Interviewer: The target is a MarR family winged helix-turn-helix transcriptional regulator from Collinsella tanakaei.

Target sequence: MSQQRADHEHDYARLAYRLQVLFDDLVISGYRDSFRGELGRTQAELLARLCEHGPACAQDLSRALHIPKQHVSRIVDAFARAGMVSMTPSTTDRRSKVIDVTDEGRSLIDRHVQESGERYLTLIERLSDDERTELADAMTRLIRLFEKLS

Starting minibinder: MKEIYELQEEAKERYNAGEGEDDTKAVLLASDIFDEFDNILFVYNKIEQLEAVGEPENAEIIERFKGRLERHKEYYRELLEKYEEVLG

The two are predicted to dock like this:
Amino acid sequence: MSQQRADHEHDYARLAYRLQVLFDDLVISGYRDSFRGELGRTQAELLARLCEHGPACAQDLSRALHIPKQHVSRIVDAFARAGMVSMTPSTTDRRSKVIDVTDEGRSLIDRHVQESGERYLTLIERLSDDERTELADAMTRLIRLFEKLS
Amino acid sequence: MKEIYELQEEAKERYNAGEGEDDTKAVLLASDIFDEFDNILFVYNKIEQLEAVGEPENAEIIERFKGRLERHKEYYRELLEKYEEVLG
Repeated sequence: MSQQRADHEHDYARLAYRLQVLFDDLVISGYRDSFRGELGRTQAELLARLCEHGPACAQDLSRALHIPKQHVSRIVDAFARAGMVSMTPSTTDRRSKVIDVTDEGRSLIDRHVQESGERYLTLIERLSDDERTELADAMTRLIRLFEKLS
Repeated sequence: MKEIYELQEEAKERYNAGEGEDDTKAVLLASDIFDEFDNILFVYNKIEQLEAVGEPENAEIIERFKGRLERHKEYYRELLEKYEEVLG
């Protein structure tokens, strides 16, 4: 019993390590590689946050992105000058600004997201149809179990 | 390590310099430079971790990360050049 339990603990640790290595190689690196040219990672995450959660103040964006408020403010000011976001005074606190994405900013992030999605689809095209089904099933089971652990 | 430390200080310098810039392109480039250094650090650390473990099955993955590292360094240099152009 003790030896079999110790063997299972090594198996789980090895699987977790292997999964992390493969995830870093195939998924995380692809994400980091997707930010070339038009839109940097911090810029994309800021625009995406506004698109998904609506207008926000700099403090909200600072918390959401884990970036100092001063740095968020610089990027927002640059985006406002470039027409990617709008800034309007808050009705409840005149010293703060409400930041929202413009149609131009939305188009920019939508284009980026579409291009990034193509890389993921290209990655899984290396699998057969049967293997893609198997992957989807495995990921579904993994997500269910990981959610129980969270 | 010395090379990574020097790049880290340079990236921080460019990012902080953006605080005084009125130029939209310079501010955004400074942010991109900082992000790209973070990519260099991520890949560099992964290579070190994989080499320390020493598993033969990781050899191909290590080579892919080494290629990524060189591509990130190249793009980092391009961003610095663009930043200097905007300032010039």

Designer: All structures here, and all verdicts on whether a mutation helps, hurts or preserves binding, are computed rather than measured.

Interviewer: What does Glu19→Asn + Lys46→Ser + Glu55→Tyr do to the binder?

Designer: Binder Glu19 contacts target Gln70 and Arg74, Lys46 forms a salt bridge with target Asp24, and Glu55 has no stable partner. Predicted binding is much weaker. Asn19 keeps only target Arg74 and Tyr55 meets target Arg14, while Ser46 loses the bridge, plausibly part of the cost.

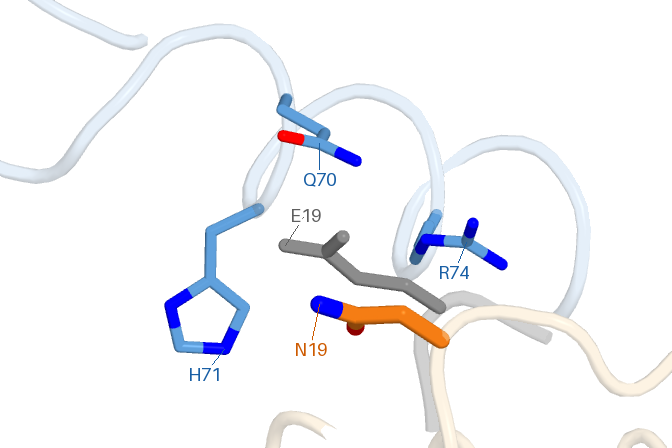
Glu19→Asn near target Gln70, His71 and Arg74, with the old side chain gray, the new one orange and target residues blue. Here and below, any dashes link polar atoms that lie close in one sampled model; the text counts only contacts that most of the models share.

Interviewer: And Glu84→Arg?

Designer: Glu84, in the binder's third helix, has no lasting target contact. The calculation strongly disfavors the mutation. Arg84 has none either, and although some hydrogen bonds shift elsewhere, the contacts offer no clear explanation.

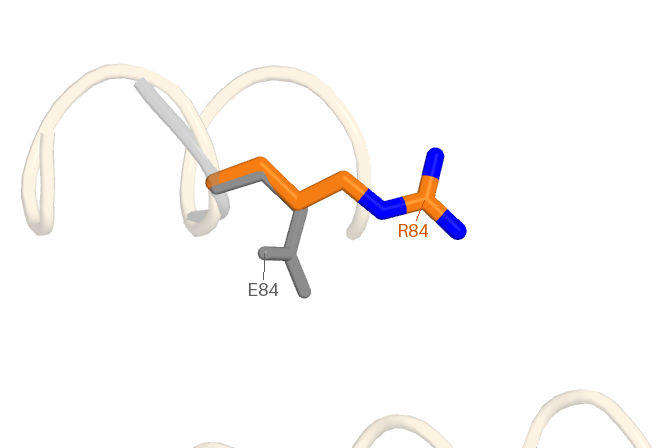
Glu84→Arg, with no target residue close enough to show.

Interviewer: What about Asn39→Asp + Glu55→Asp + Glu57→Ala?

Designer: Binder Asn39 hydrogen-bonds to target Arg32 and Arg41, Glu57 rests against target Arg18, and Glu55 is free. This design is predicted to bind far worse. Asp39 bridges to target Arg32 and Arg41, but binder Asp38 and Phe42 lose their hold on Arg32, and Ala57 only grazes its partner. The added charge may compete with existing interactions.

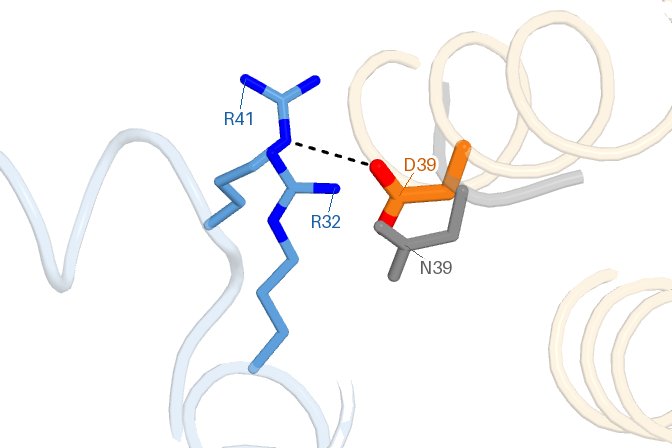
Asn39→Asp with target Arg32 and Arg41.

Interviewer: How does Tyr15→His + Phe42→Met + Val53→Tyr fare?

Designer: Binder Tyr15 contacts target His71, Val53 meets target Tyr17, and Phe42, in the second helix, lies against target Asp24, Ile28 and Arg32. The set is expected to reduce affinity sharply. His15 and Tyr53 keep those partners, but Met42 retains only target Arg32, so the ring's broad surface may matter.

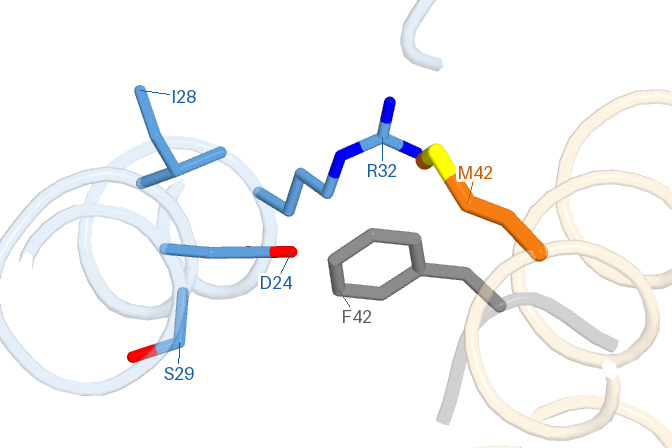
Phe42→Met with target Asp24, Ile28, Ser29 and Arg32.

Interviewer: And Leu50→Gln alone?

Designer: Binder Leu50 sits against target Val21. Predicted binding is weaker. Gln50 keeps that contact and hydrogen-bonds to target Tyr17, but binder Asn58 loses its bonds to target Tyr17 and Arg18. A nonpolar side chain probably suits the valine better.

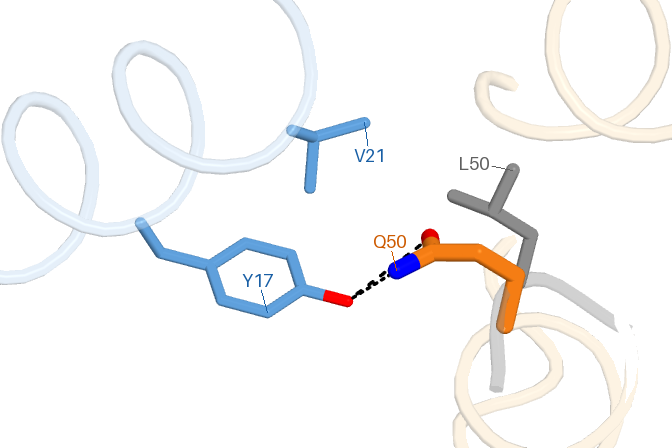
Leu50→Gln with target Tyr17 and Val21.

Interviewer: What happens with Val27→Ala + Leu50→Lys + Asn58→Glu?

Designer: Binder Val27 touches target Arg74 and Ala78, while Leu50 and Asn58 cover target Val21, Tyr17 and Arg18. The combination is computed to be highly unfavorable. Lys50 pairs with target Asp25, but Ala27 hardly reaches the surface and Glu58 disengages. Those losses likely outweigh the new salt bridge.

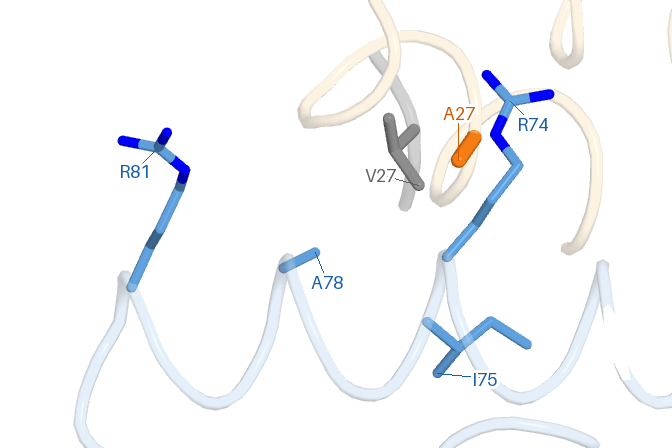
Val27→Ala with target Arg74, Ile75, Ala78 and Arg81.

Interviewer: And Tyr15→Asn + Ser31→Lys + Asn39→Asp?

Designer: The original residues contact target His71, Ile75 and the Arg32/Arg41 pair, respectively. Predicted binding is much weaker. No reliable placement of the binder emerges, so contacts cannot explain the result.

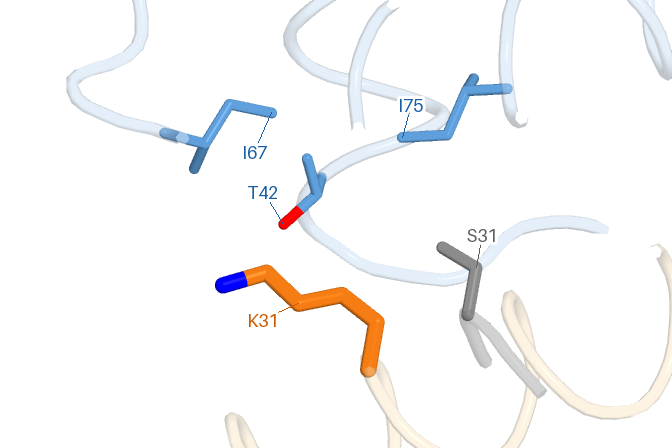
Ser31→Lys with target Thr42, Ile67 and Ile75.

Interviewer: What of Glu19→Trp + Ser31→Met + Asp35→His?

Designer: Binder Glu19 meets target Gln70 and Arg74, Ser31 touches target Ile75, and Asp35 bonds to target Arg41 and Thr42, including their backbone. The calculation heavily disfavors this design. Its docking is too uncertain to interpret, though losing Asp35's polar network is one possible cause.

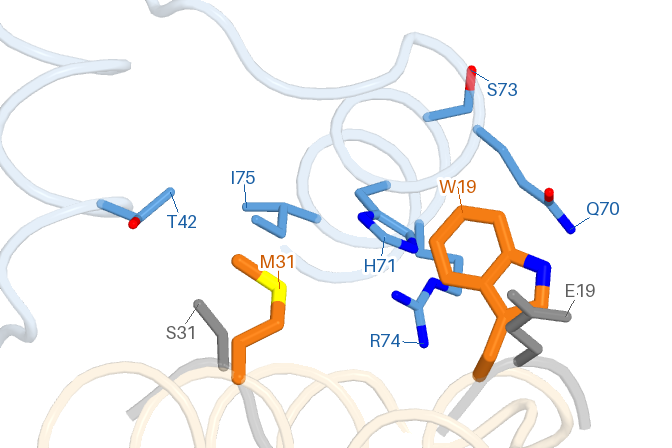
Glu19→Trp + Ser31→Met laid onto the earlier pose, near target Thr42, Gln70, Arg74 and Ile75.

Interviewer: And Val43→Asn?

Designer: Val43, in the binder's second helix, makes no consistent target contact. The mutant is predicted to bind better and replaces the starting design as the baseline. Asn43 has no firm partner either, leaving the gain unexplained.

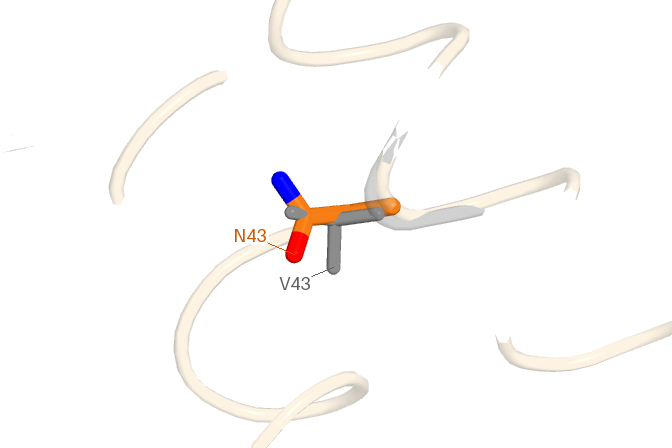
Val43→Asn, with no target residue near enough to draw.

Interviewer: What does Leu28→Phe do?

Designer: Binder Leu28 nestles against target Gln43, Ala78 and Phe79. Predicted binding is essentially unchanged, so the baseline stays. Phe28 touches the same residues, suggesting that this patch accepts either hydrophobic side chain.

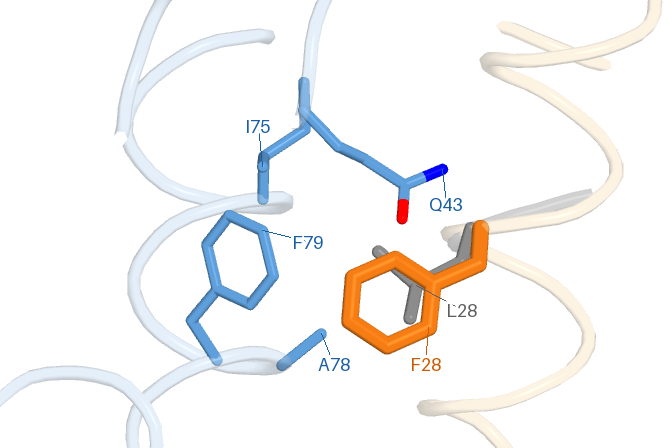
Leu28→Phe with target Gln43, Ile75, Ala78 and Phe79.

Interviewer: How about Glu55→Gly?

Designer: Glu55 lies in a binder loop without a regular partner. The mutation is computed to be about neutral and is not kept. Gly55 is also unengaged, and binder Glu57 loses target Arg18, apparently at little net cost.

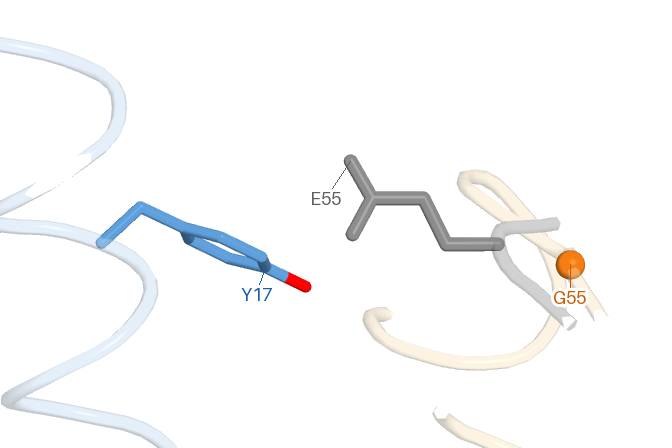
Glu55→Gly near target Tyr17.

Interviewer: And Ala11→Phe + Leu28→Phe + Phe65→His?

Designer: Ala11, in the binder's first helix, has no stable contact. Leu28 occupies the patch just described, and Phe65, in the third helix, lies against target Asp24 and Asp25. Predicted binding is stronger, and all three mutations join Asn43 in the baseline.

Phe11 stays off the target, Phe28 keeps leucine's partners, and His65 only brushes the acidic patch. Binder Tyr15, Val27 and Phe34 gain packing against target Arg74, Ile75 and His71, respectively. The helices may settle more snugly, but no single mutation can take the credit.

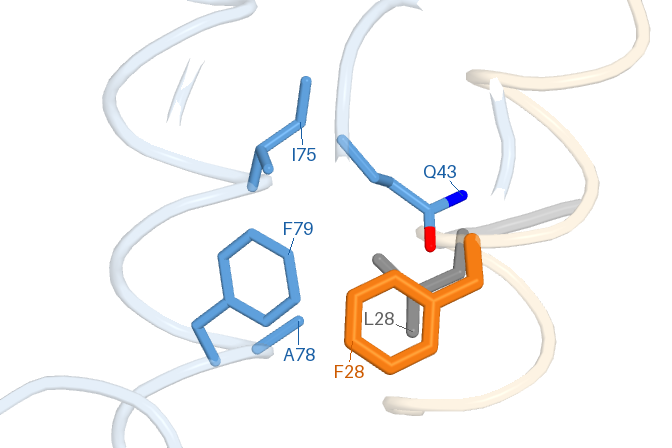
Leu28→Phe beside target Gln43, Ile75, Ala78 and Phe79.

Interviewer: What about Ser31→Lys + Phe42→Leu + His65→Asn?

Designer: Binder Ser31 touches target Ile75, Phe42 covers target Asp24, Ile28 and Arg32, and His65 skims the acidic patch. These mutations are expected to reduce affinity greatly. Lys31 adds target Thr42 and Asn65 bonds to target Asp25, but Leu42 scarcely makes contact, and binder Tyr15 and Phe34 lose interactions with target His71. Crowding at 31 and lost packing at 42 could both contribute.

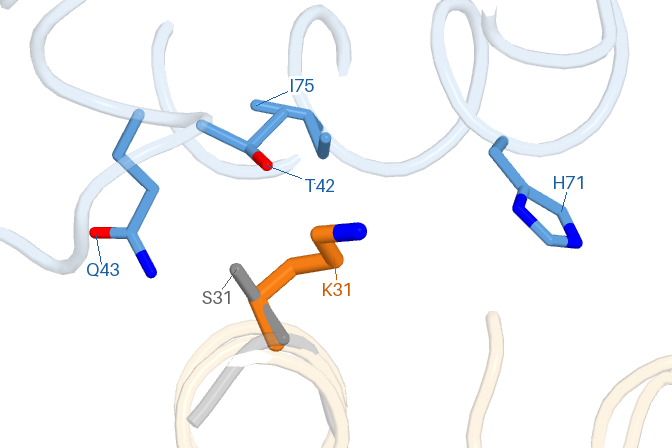
Ser31→Lys with target Thr42, Gln43, His71 and Ile75.

Interviewer: And Asp22→Arg + Arg68→Gln + Arg71→Gly?

Designer: Binder Arg68 bonds to target Asp25 and Ser29, whereas Asp22 merely grazes target Arg81, and Arg71 target Asp33 and Arg36. Predicted binding holds about level, and the baseline stands. All the replacements make only glancing contacts, so Arg68's bonds seem dispensable in this combination.

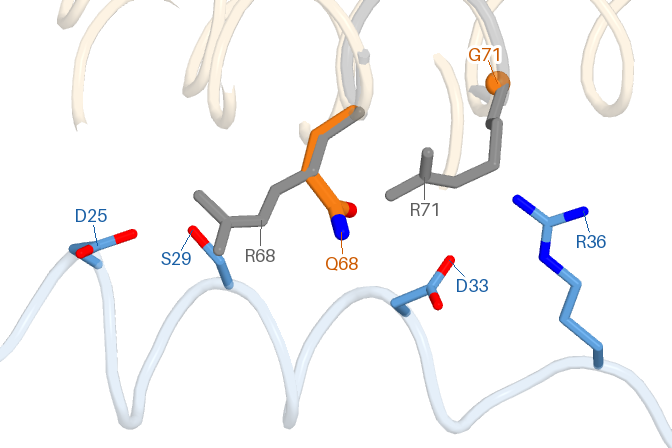
Arg68→Gln + Arg71→Gly with target Asp25, Ser29, Asp33 and Arg36.

Interviewer: How does Asp38→Asn + Phe42→Leu + Arg64→Leu compare?

Designer: Binder Asp38 forms salt bridges with target Arg32 and Arg41, as Arg64 does with target Asp25, while Phe42 covers the area around target Ile28. The calculation disfavors the design. The binder shifts, Asn38 and Leu42 disengage, and Leu64 meets target Val21. That hydrophobic contact probably cannot replace the charge pairs and the ring.

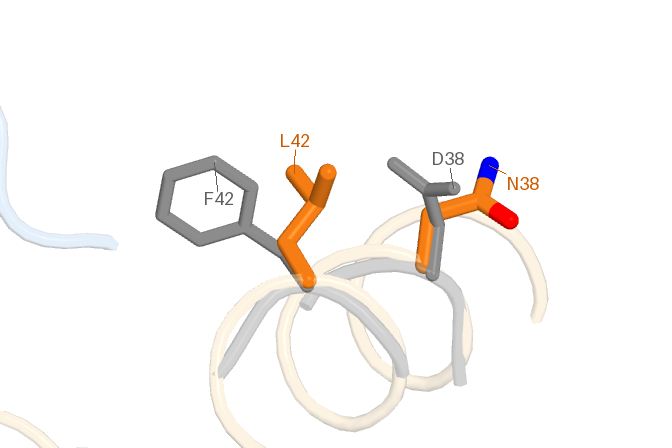
Phe42→Leu + Asp38→Asn, with the old binder laid onto the new pose and no target residue close enough to show.

Interviewer: And Ser31→Asp + Arg71→Ile + Tyr75→Phe?

Designer: Binder Ser31 rests on target Ile75 and Tyr75 on target Arg36, while Arg71 lightly touches target Asp33 and Arg36. This is computed to be unfavorable. Phe75 keeps its packing and Ile71 stays marginal. Asp31 hydrogen-bonds to target Gln43 and His71, but binder Phe28 loses its backbone bond to that glutamine. Burying a charge beside an isoleucine may cost more than the bonds repay.

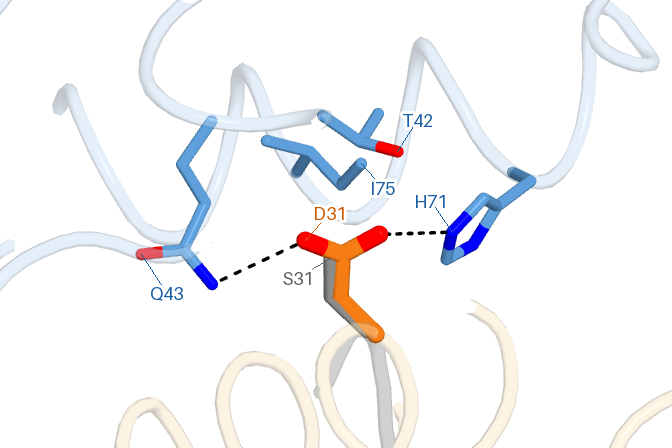
Ser31→Asp with target Thr42, Gln43, His71 and Ile75.

Interviewer: What comes of Lys12→Leu + Asp32→Asn + Asn43→Ser?

Designer: Binder Lys12 has no stable partner, Asp32 hydrogen-bonds to target Gln43, and Asn43 just reaches target Ser29. Expected affinity is about the same, so none is adopted. Leu12 and Ser43 are unengaged, and Asn32 preserves the hydrogen bond, which apparently needs no charge.

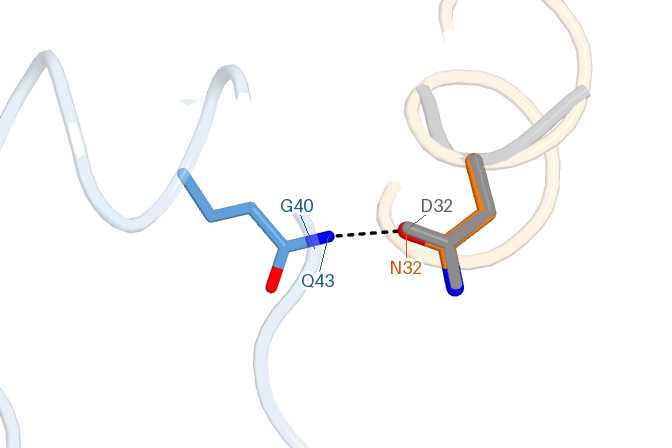
Asp32→Asn with target Gly40 and Gln43.

Interviewer: And Glu21→Asp + Phe42→Tyr + Arg64→Lys?

Designer: Glu21, in a binder loop, pairs with target Arg74 and makes a backbone bond to target Arg81. Binder Phe42 covers target Asp24, Ile28 and Arg32, and Arg64 pairs with target Asp25. The design is predicted to bind far worse. Asp21 and Lys64 lose their partners, and Tyr42 only brushes target Asp33. Reach and shape seem to matter even when charge or aromatic character is conserved.

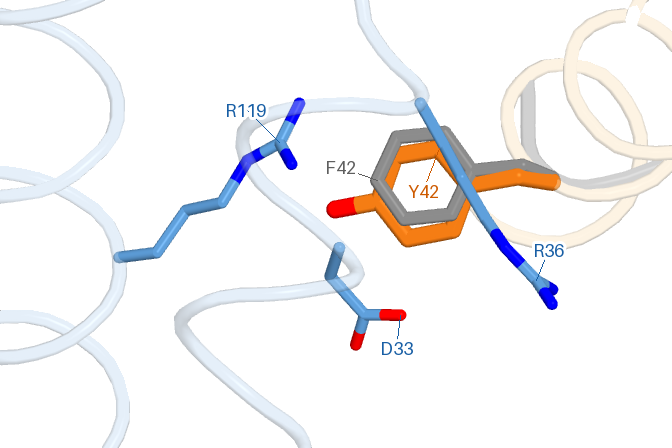
Phe42→Tyr near target Asp33, Arg36 and Arg119, with the old binder laid onto the new pose.

Interviewer: Which design is best overall?

Designer: The one carrying Ala11→Phe + Leu28→Phe + Val43→Asn + Phe65→His, whose predicted binding is much stronger than the starting design's.

Its sequence: MKEIYELQEEFKERYNAGEGEDDTKAVFLASDIFDEFDNILFNYNKIEQLEAVGEPENAEIIERHKGRLERHKEYYRELLEKYEEVLG

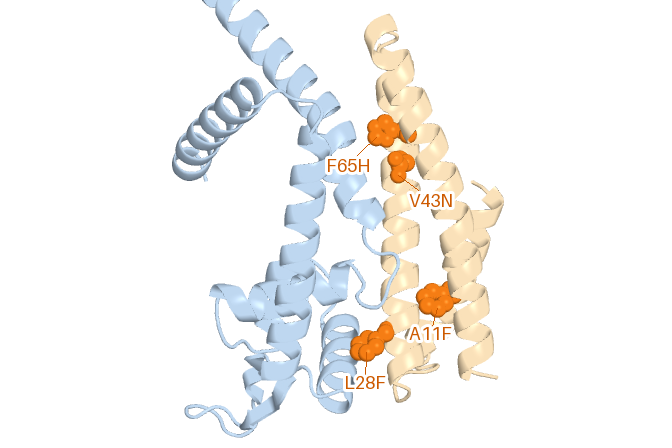
The final complex, with the target pale blue, the binder pale orange and side chains that differ from the start as orange spheres.

Interviewer: What does this target want from a binder?

Designer: The predictions favor a second helix that combines nonpolar packing with matched charges. Binder Val27 and a leucine or phenylalanine at 28 cover the patch around target Ala78, Phe42 lies over target Ile28, and Leu50 meets target Val21. Between them, binder Asp35, Asp38 and a neutral Asn39 engage the region of target Arg32 and Arg41. Binder Lys46 and Arg64 answer target Asp24 and Asp25, while binder Tyr15 and Glu21 hold target His71 and Arg74. Binder positions 32, 55 and 68 appear more tolerant.

The calculations argue against a polar residue at binder position 50. They also disfavor designs that enlarge Ser31, replace Phe42 or make Asn39 acidic, although those mutations appear only alongside others. A new hydrogen bond or salt bridge is generally not favored when it comes at the expense of existing packing.